A tryptophan sits in a surface loop of very short patch repair endonuclease, a bacterial DNA repair enzyme. With nearby arginines and the end of a helix, it forms the site facing this 67-residue helical minibinder. All structures here are computed, and each outcome reflects how a prediction rates the interface, with nothing measured.

Target: MADVHTSEVRSKNMRAIRTRDTAIERHLAALLTDLGLHYRLQDKTLPGRPDFILPEWRAIIFVHGCFWHGHHCHLFKLPATRTAFWQGKIDSNIARDRRHVEELTASGWRVLLVWECAMRGKTRLEQRAISSRLEEWICAAVGNGEIDECGIRQL

Starting binder: KEEEIRRLIKKIRKKAVKYLEKVKGNKELRKKFREMFVKLLAKLKEAIKKGDVELYIKALKEFIESI

Substitutions always refer to the binder, and each trial is compared with the working design, the best one so far.

## Trial 1: L20E

L20, in the binder's first helix, rests against target C139. With glutamate there, the design scores far below the start, and no reliable binding pose emerges. A charge is probably hard to accommodate against a largely nonpolar cysteine.

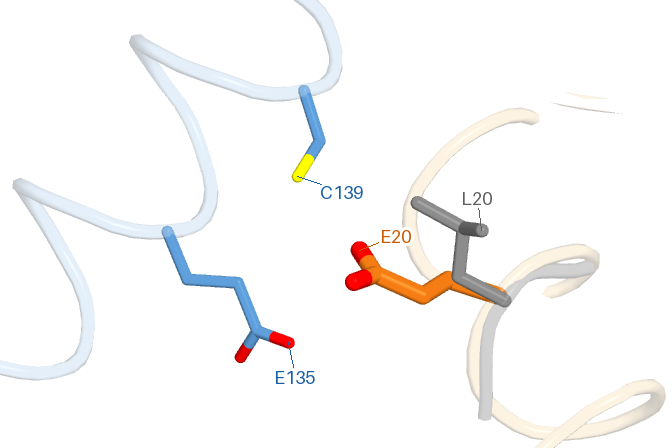
L20E overlaid on the earlier pose near target E135 and C139, with the old side chain gray, the new one orange and target residues blue. Each close-up shows one of several predicted models, with close polar atoms joined by dashes; the description keeps to bonds found in a majority of the models.

## Trial 2: F37L

F37, in the second helix, lies among target W57, R110, C139 and A140. Substituting leucine makes the modelled interface deteriorate sharply, leaving the binder's placement uncertain. Leucine is hydrophobic too, but may be too small to span these residues.

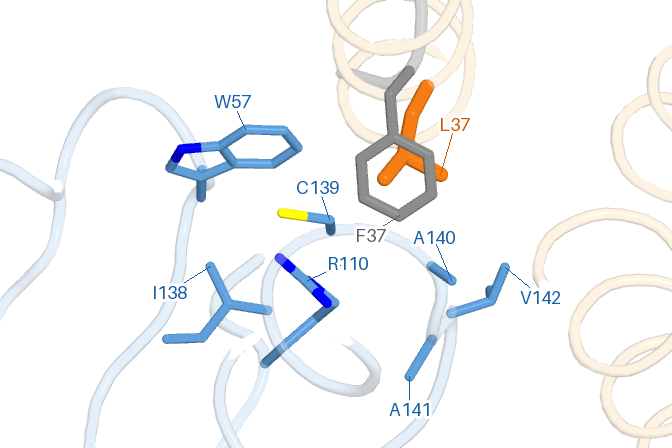
F37L with target W57, R110 and I138 through V142.

## Trial 3: F37M

Methionine now replaces the same ring between target W57 and C139. This variant also scores far below the working design and has no dependable pose. A long, flexible chain seems a poor stand-in for a broad, flat face.

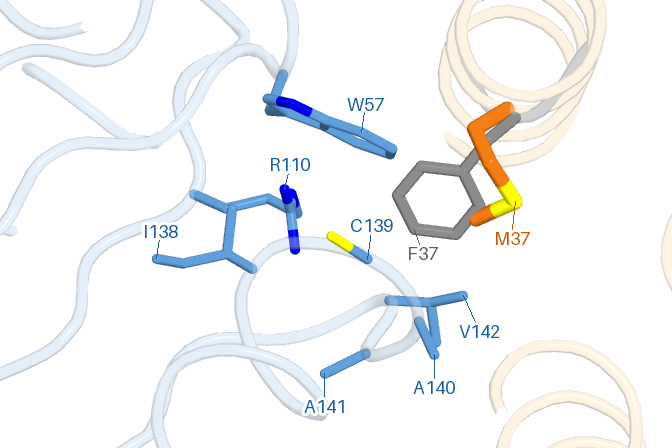
F37M overlaid on the earlier pose, with target W57, R110 and I138 through V142.

## Trial 4: R34K

Binder R34 lies against target E56 and W57, forming a salt bridge with the glutamate. With lysine, the modelled interface deteriorates. Those contacts survive, although binder V38 loses target R58. Charge alone is apparently not enough, and arginine's flat tip may sit better beside the tryptophan.

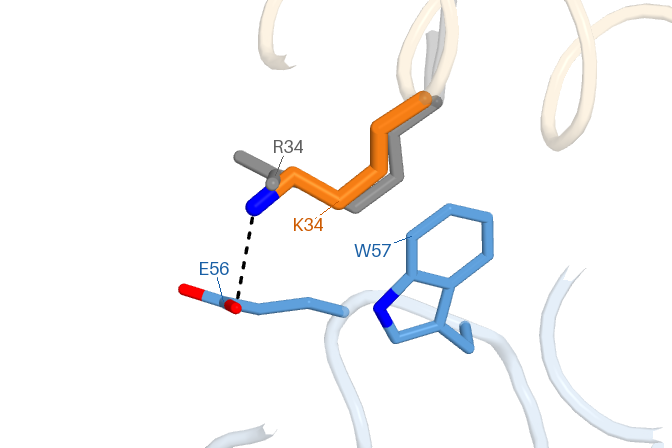
R34K beside target E56 and W57.

## Trial 5: L41M

L41, a turn along from F37, touches target R110 and V142. The methionine variant scores far below the working design, and the prediction cannot place it with confidence. Leucine's particular shape may matter as much as its hydrophobicity.

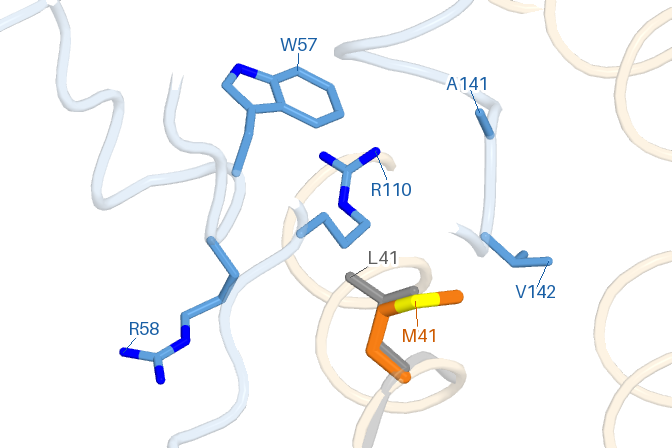
L41M overlaid on the earlier pose, with target W57, R58, R110, A141 and V142.

## Trial 6: L44F

Another turn along, L44 meets target V142. Phenylalanine in its place scores below the working design. The ring makes no consistent contact with the target, so its bulk may keep it from settling where leucine fits.

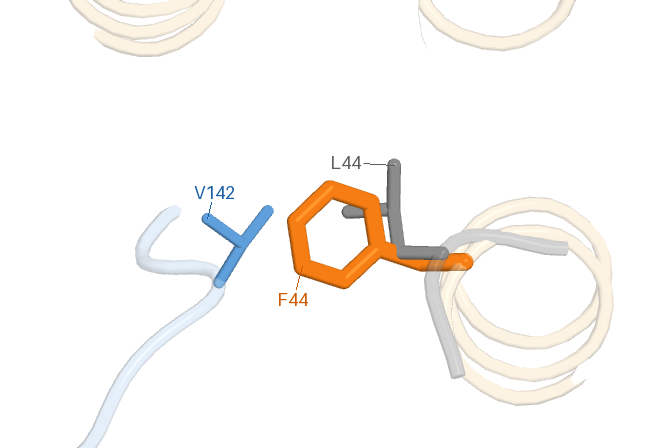
L44F near target V142.

## Trial 7: L44R

The same leucine beside target V142 becomes arginine. Again the modelled interface deteriorates. R44 still reaches the valine, but binder V38 loses target R58. Both replacements are larger than leucine, which suggests that a compact side chain suits this spot.

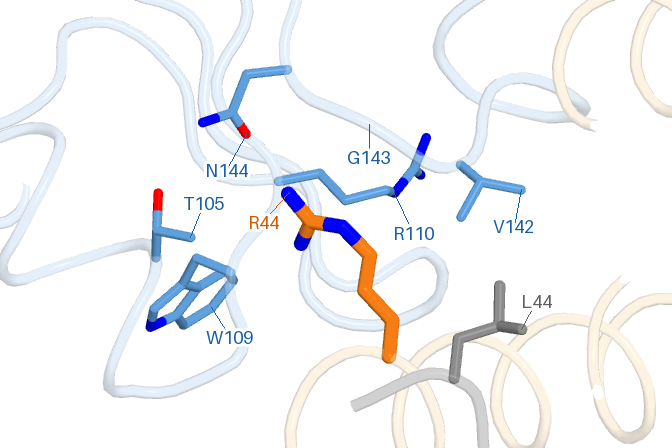
R44 replacing L44, with target T105, W109, R110 and V142 through N144.

## Trial 8: K45Q

Binder K45 hydrogen-bonds to the backbone of target A106 and touches G108. Changing it to glutamine improves the modelled interface, and K45Q enters the working design.

Q45 lies against target R58 and hydrogen-bonds to it. Removing a positive charge near that arginine plausibly helps. Other contacts rearrange too: binder F33 trades target W57 for A140, F37 loses target R110, and binder R34 leaves target E56 for a salt bridge with E135 and a hydrogen bond to the L35 backbone.

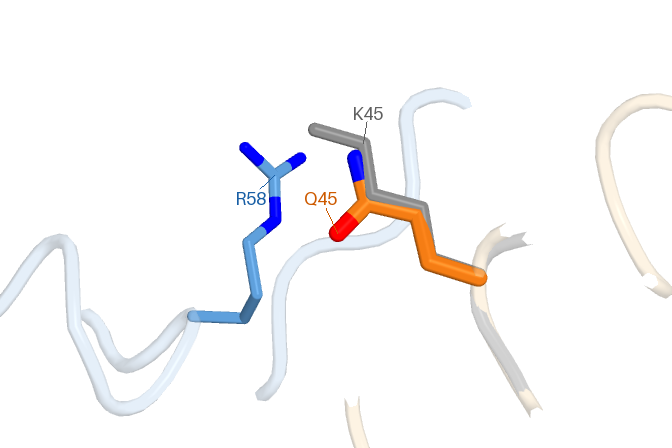
K45Q beside target R58, with the old binder overlaid on the new pose.

## Trial 9: R34K, L41I and I48S

Binder R34 currently reaches target L35, W57, E135 and C139, while L41 touches target W57 and R110, and I48 has no stable contact. With lysine, isoleucine and serine respectively, the design scores far below the working design.

K34 pairs with target E56 and keeps W57, I41 meets target R110 and V142, and S48 stays off the interface. R34K was unfavorable alone earlier, but its share here cannot be separated out.

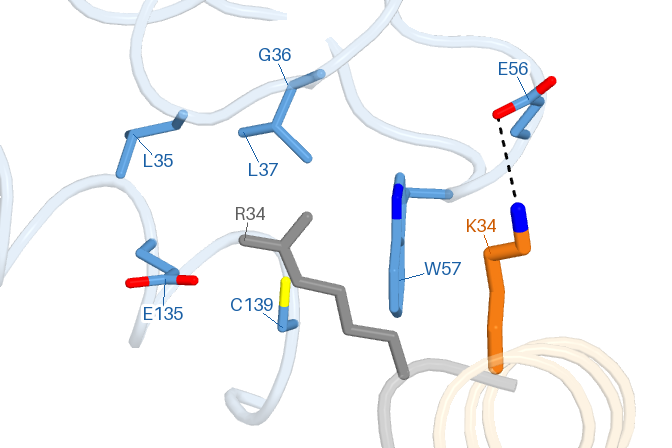
R34K with target L35 through L37, E56, W57, E135 and C139.

## Trial 10: L41E

Glutamate replaces the leucine lying against target W57 and R110. The modelled interface deteriorates badly. E41 does form a salt bridge with R110, but the pose shifts and binder R34 loses its bonds to target L35 and E135. The new ion pair seems to be poor compensation for leucine's nonpolar surface.

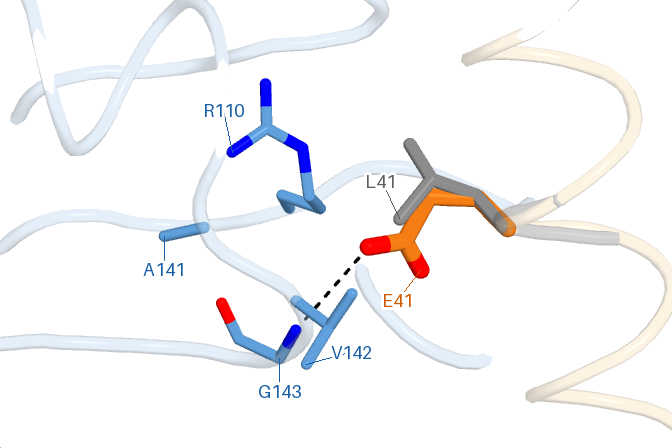
L41E with target R110 and A141 through G143, with the old binder overlaid on the new pose.

## Trial 11: A42D

Next door, binder A42 makes no lasting contact with the target. The aspartate variant scores above the working design, so A42D is kept alongside K45Q.

D42 forms a salt bridge with target R58. Meanwhile binder L20, F33 and R34 return to target C139, W57 and E56 respectively. Unlike the acid at position 41, this one adds a charge pair without sacrificing a hydrophobic contact, which may explain the difference.

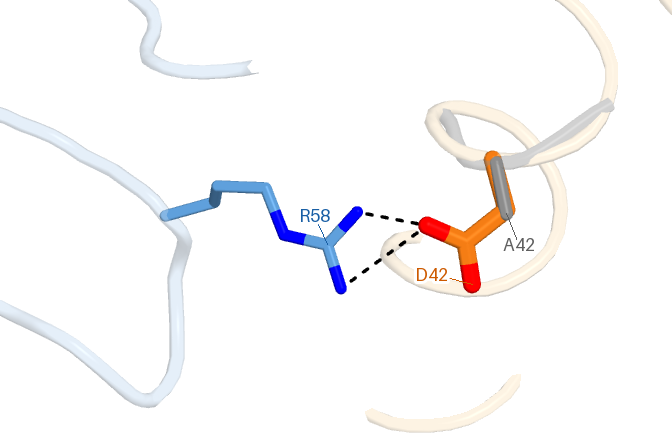
A42D beside target R58, with the old binder overlaid on the new pose.

## Trial 12: I9V

I9, in the first helix, touches target V142. Shortening it to valine leaves the modelled interface essentially unchanged, and I9 stays. V9 keeps the contact, and binder F37 and L41 now reach V142 as well, so isoleucine's extra carbon looks dispensable.

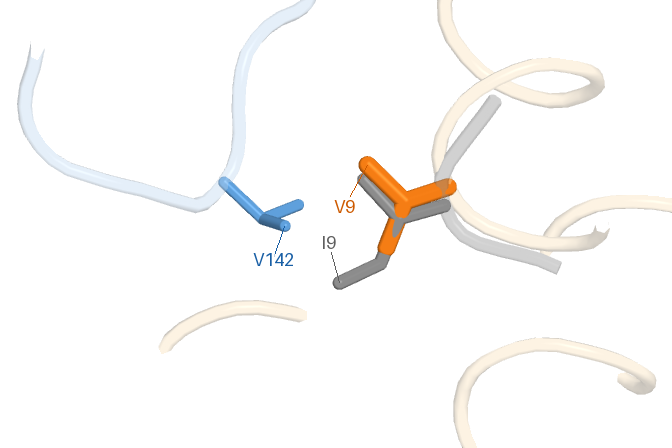
I9V against target V142.

## Trial 13: F37L

Leucine is tried again in the updated design, where F37 touches target W57, R110, C139 and A140. It scores far below the working design. Of those partners, binder L37 keeps only W57, supporting the idea that leucine cannot fill the space.

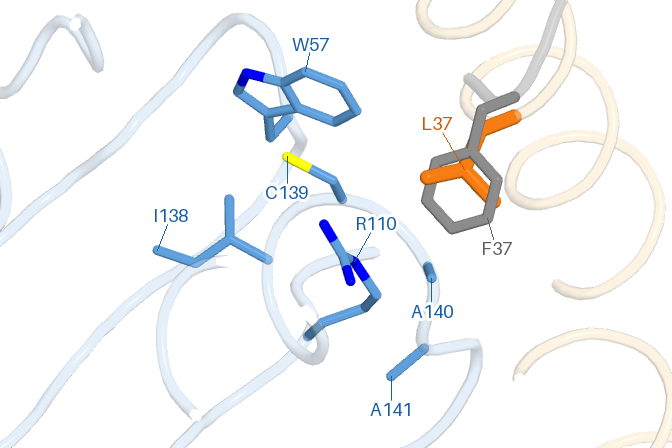
F37L with target W57, R110 and I138 through A141.

## Trial 14: R34K, F37V and L40F

This trial changes R34, paired with target E56; F37, between target W57 and C139; and L40, which only grazes target V142. The modelled interface deteriorates severely, with no trustworthy pose. Losing the ring at 37 is a likely contributor, though the combination cannot establish that.

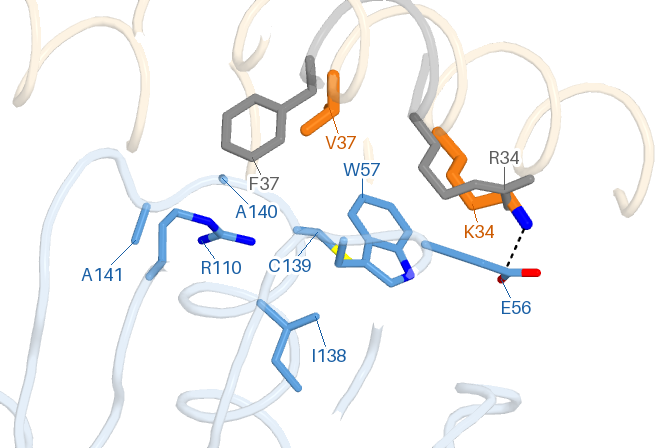
F37V and R34K with target E56, W57, R110 and I138 through A141.

## Trial 15: A16G, F33Y and Q45H

Binder A16 touches target A140, F33 rests on target W57, and Q45 by now hydrogen-bonds to the target A106 backbone. With glycine, tyrosine and histidine respectively, the modelled interface improves, and all three substitutions are carried forward.

Y33 keeps W57 and adds a hydrogen bond to the target C139 backbone, something phenylalanine cannot do without a hydroxyl. H45 retains the bond to A106 while nestling against A106 and G108. G16 only brushes A140, and binder F37 and L41 gain target V142. Either new ring could be helping, but no substitution is tested alone.

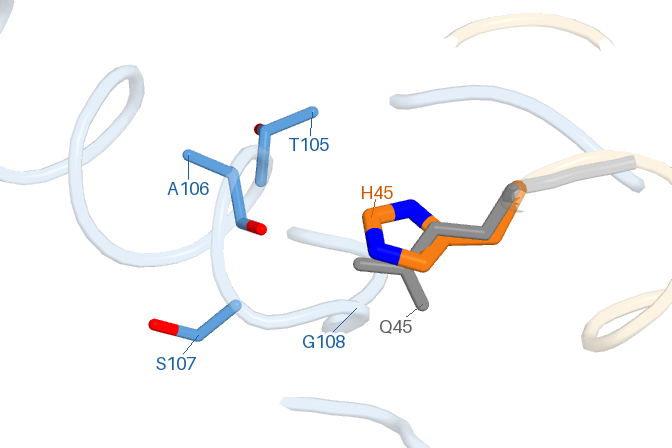
Q45H beside target T105 through G108.

## Trial 16: R30W, Y33I and L41W

Binder R30 skims target E135, Y33 links target W57 and C139, and L41 touches target R58, R110 and V142. Tryptophans at 30 and 41, with isoleucine at 33, score below the working design.

W30 finds target L37 and W57, but I33 loses contact. W41 spreads across target W57, R58, R110 and C139 and hydrogen-bonds to the A141 backbone. Binder F37 loses W57, R110 and C139, so the tryptophan may be crowding it out, although the effects are entangled.

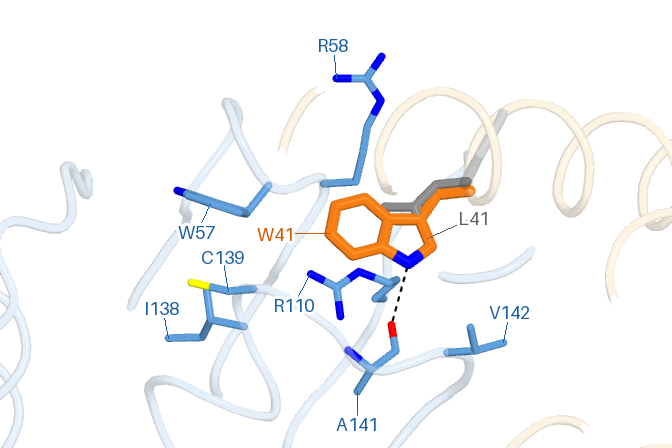
L41W with target W57, R58, R110, I138, C139, A141 and V142.

## Trial 17: R13P, L41T and H45N

Binder R13 forms a salt bridge with target E136 and touches A141. L41 meets target R58, R110 and V142, and H45 sits against target A106 and G108. Replacing them with proline, threonine and asparagine makes the modelled interface deteriorate steeply.

P13 keeps contact but loses the salt bridge, T41 retains only R110, and N45 hardly reaches G108. Proline may also strain the first helix. Any of these changes could contribute.

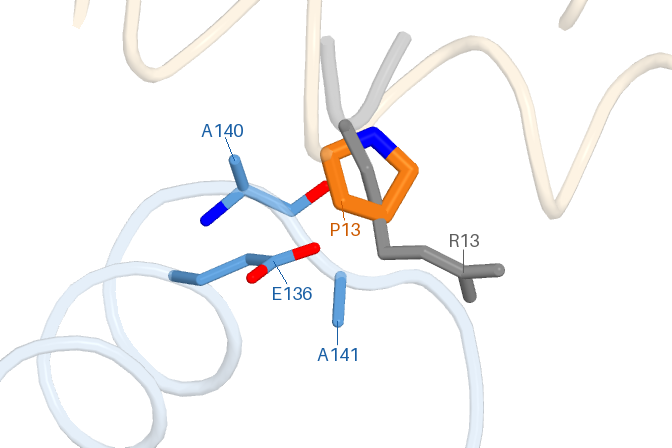
R13P with target E136, A140 and A141.

## Trial 18: Y56R

Y56, in the binder's third helix, makes only glancing contact with target V142. Arginine scores about level with it, and Y56 is retained. Binder R56 has no persistent target contact, consistent with a peripheral position.

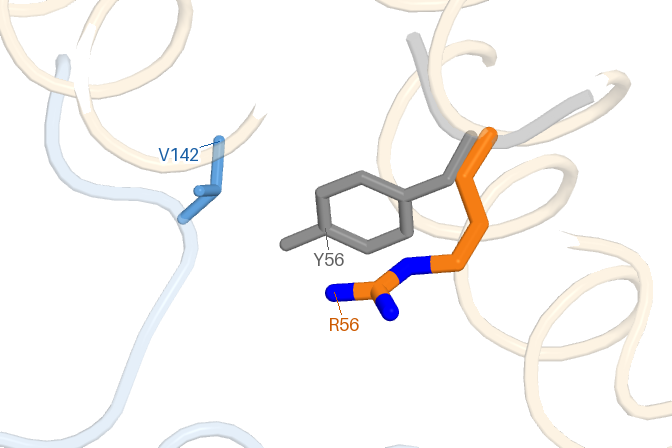
Y56R near target V142.

## Trial 19: F37Q

F37, now touching target W57, R110, C139, A140 and V142, becomes glutamine. The variant scores far below the working design. Q37 keeps W57 and hydrogen-bonds to the target A141 backbone, but its other contacts vanish, and binder Y33 and V38 lose target W57 and R58. A hydrogen bond apparently cannot replace the ring's broad packing.

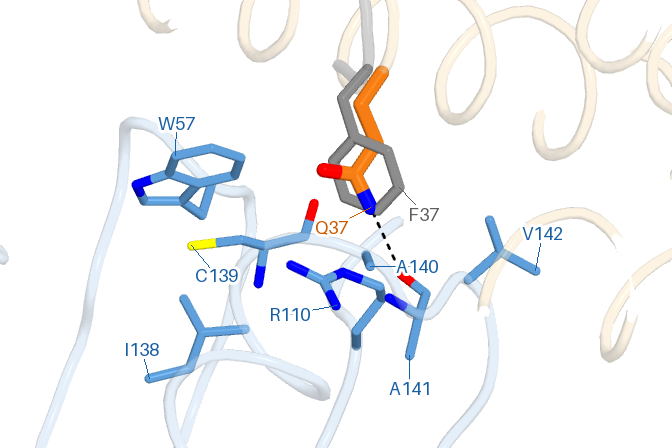
F37Q with target W57, R110 and I138 through V142.

## What this target wants

The best design comes from trial 15 and carries A16G, F33Y, A42D and K45H relative to the start. It scores far above the starting binder, with a confidently predicted interface.

Final binder: KEEEIRRLIKKIRKKGVKYLEKVKGNKELRKKYREMFVKLLDKLHEAIKKGDVELYIKALKEFIESI

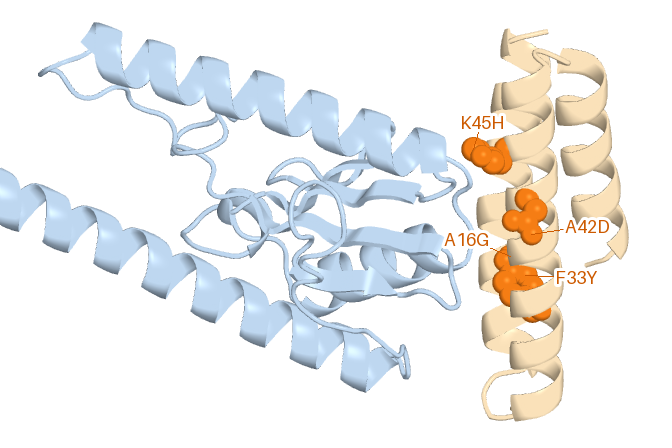
The final complex, with the target pale blue, the binder pale orange and side chains that differ from the start shown as orange spheres.

The predictions favor a hydrophobic core on the binder's second helix. F37 spans target W57, R110 and the stretch from C139 to V142, and every replacement tried scores far lower. Leucine is preferred at 41 and 44, against target V142, and L20 covers target C139 from the first helix. Position 9 accepts isoleucine or valine.

Around that core, they favor aspartate at 42 to pair with target R58 and arginine at 34 beside target E56 and W57. Glutamine beats lysine at 45. The best design uses histidine there and tyrosine at 33, both bonding to target backbone, and keeps R13 paired with target E136, though these residues are only tested in combinations.

The changes to avoid, by these predictions, are giving up the ring at 37, putting acids at 20 or 41, and enlarging 44. A new salt bridge or hydrogen bond looks most useful when the hydrophobic core stays intact.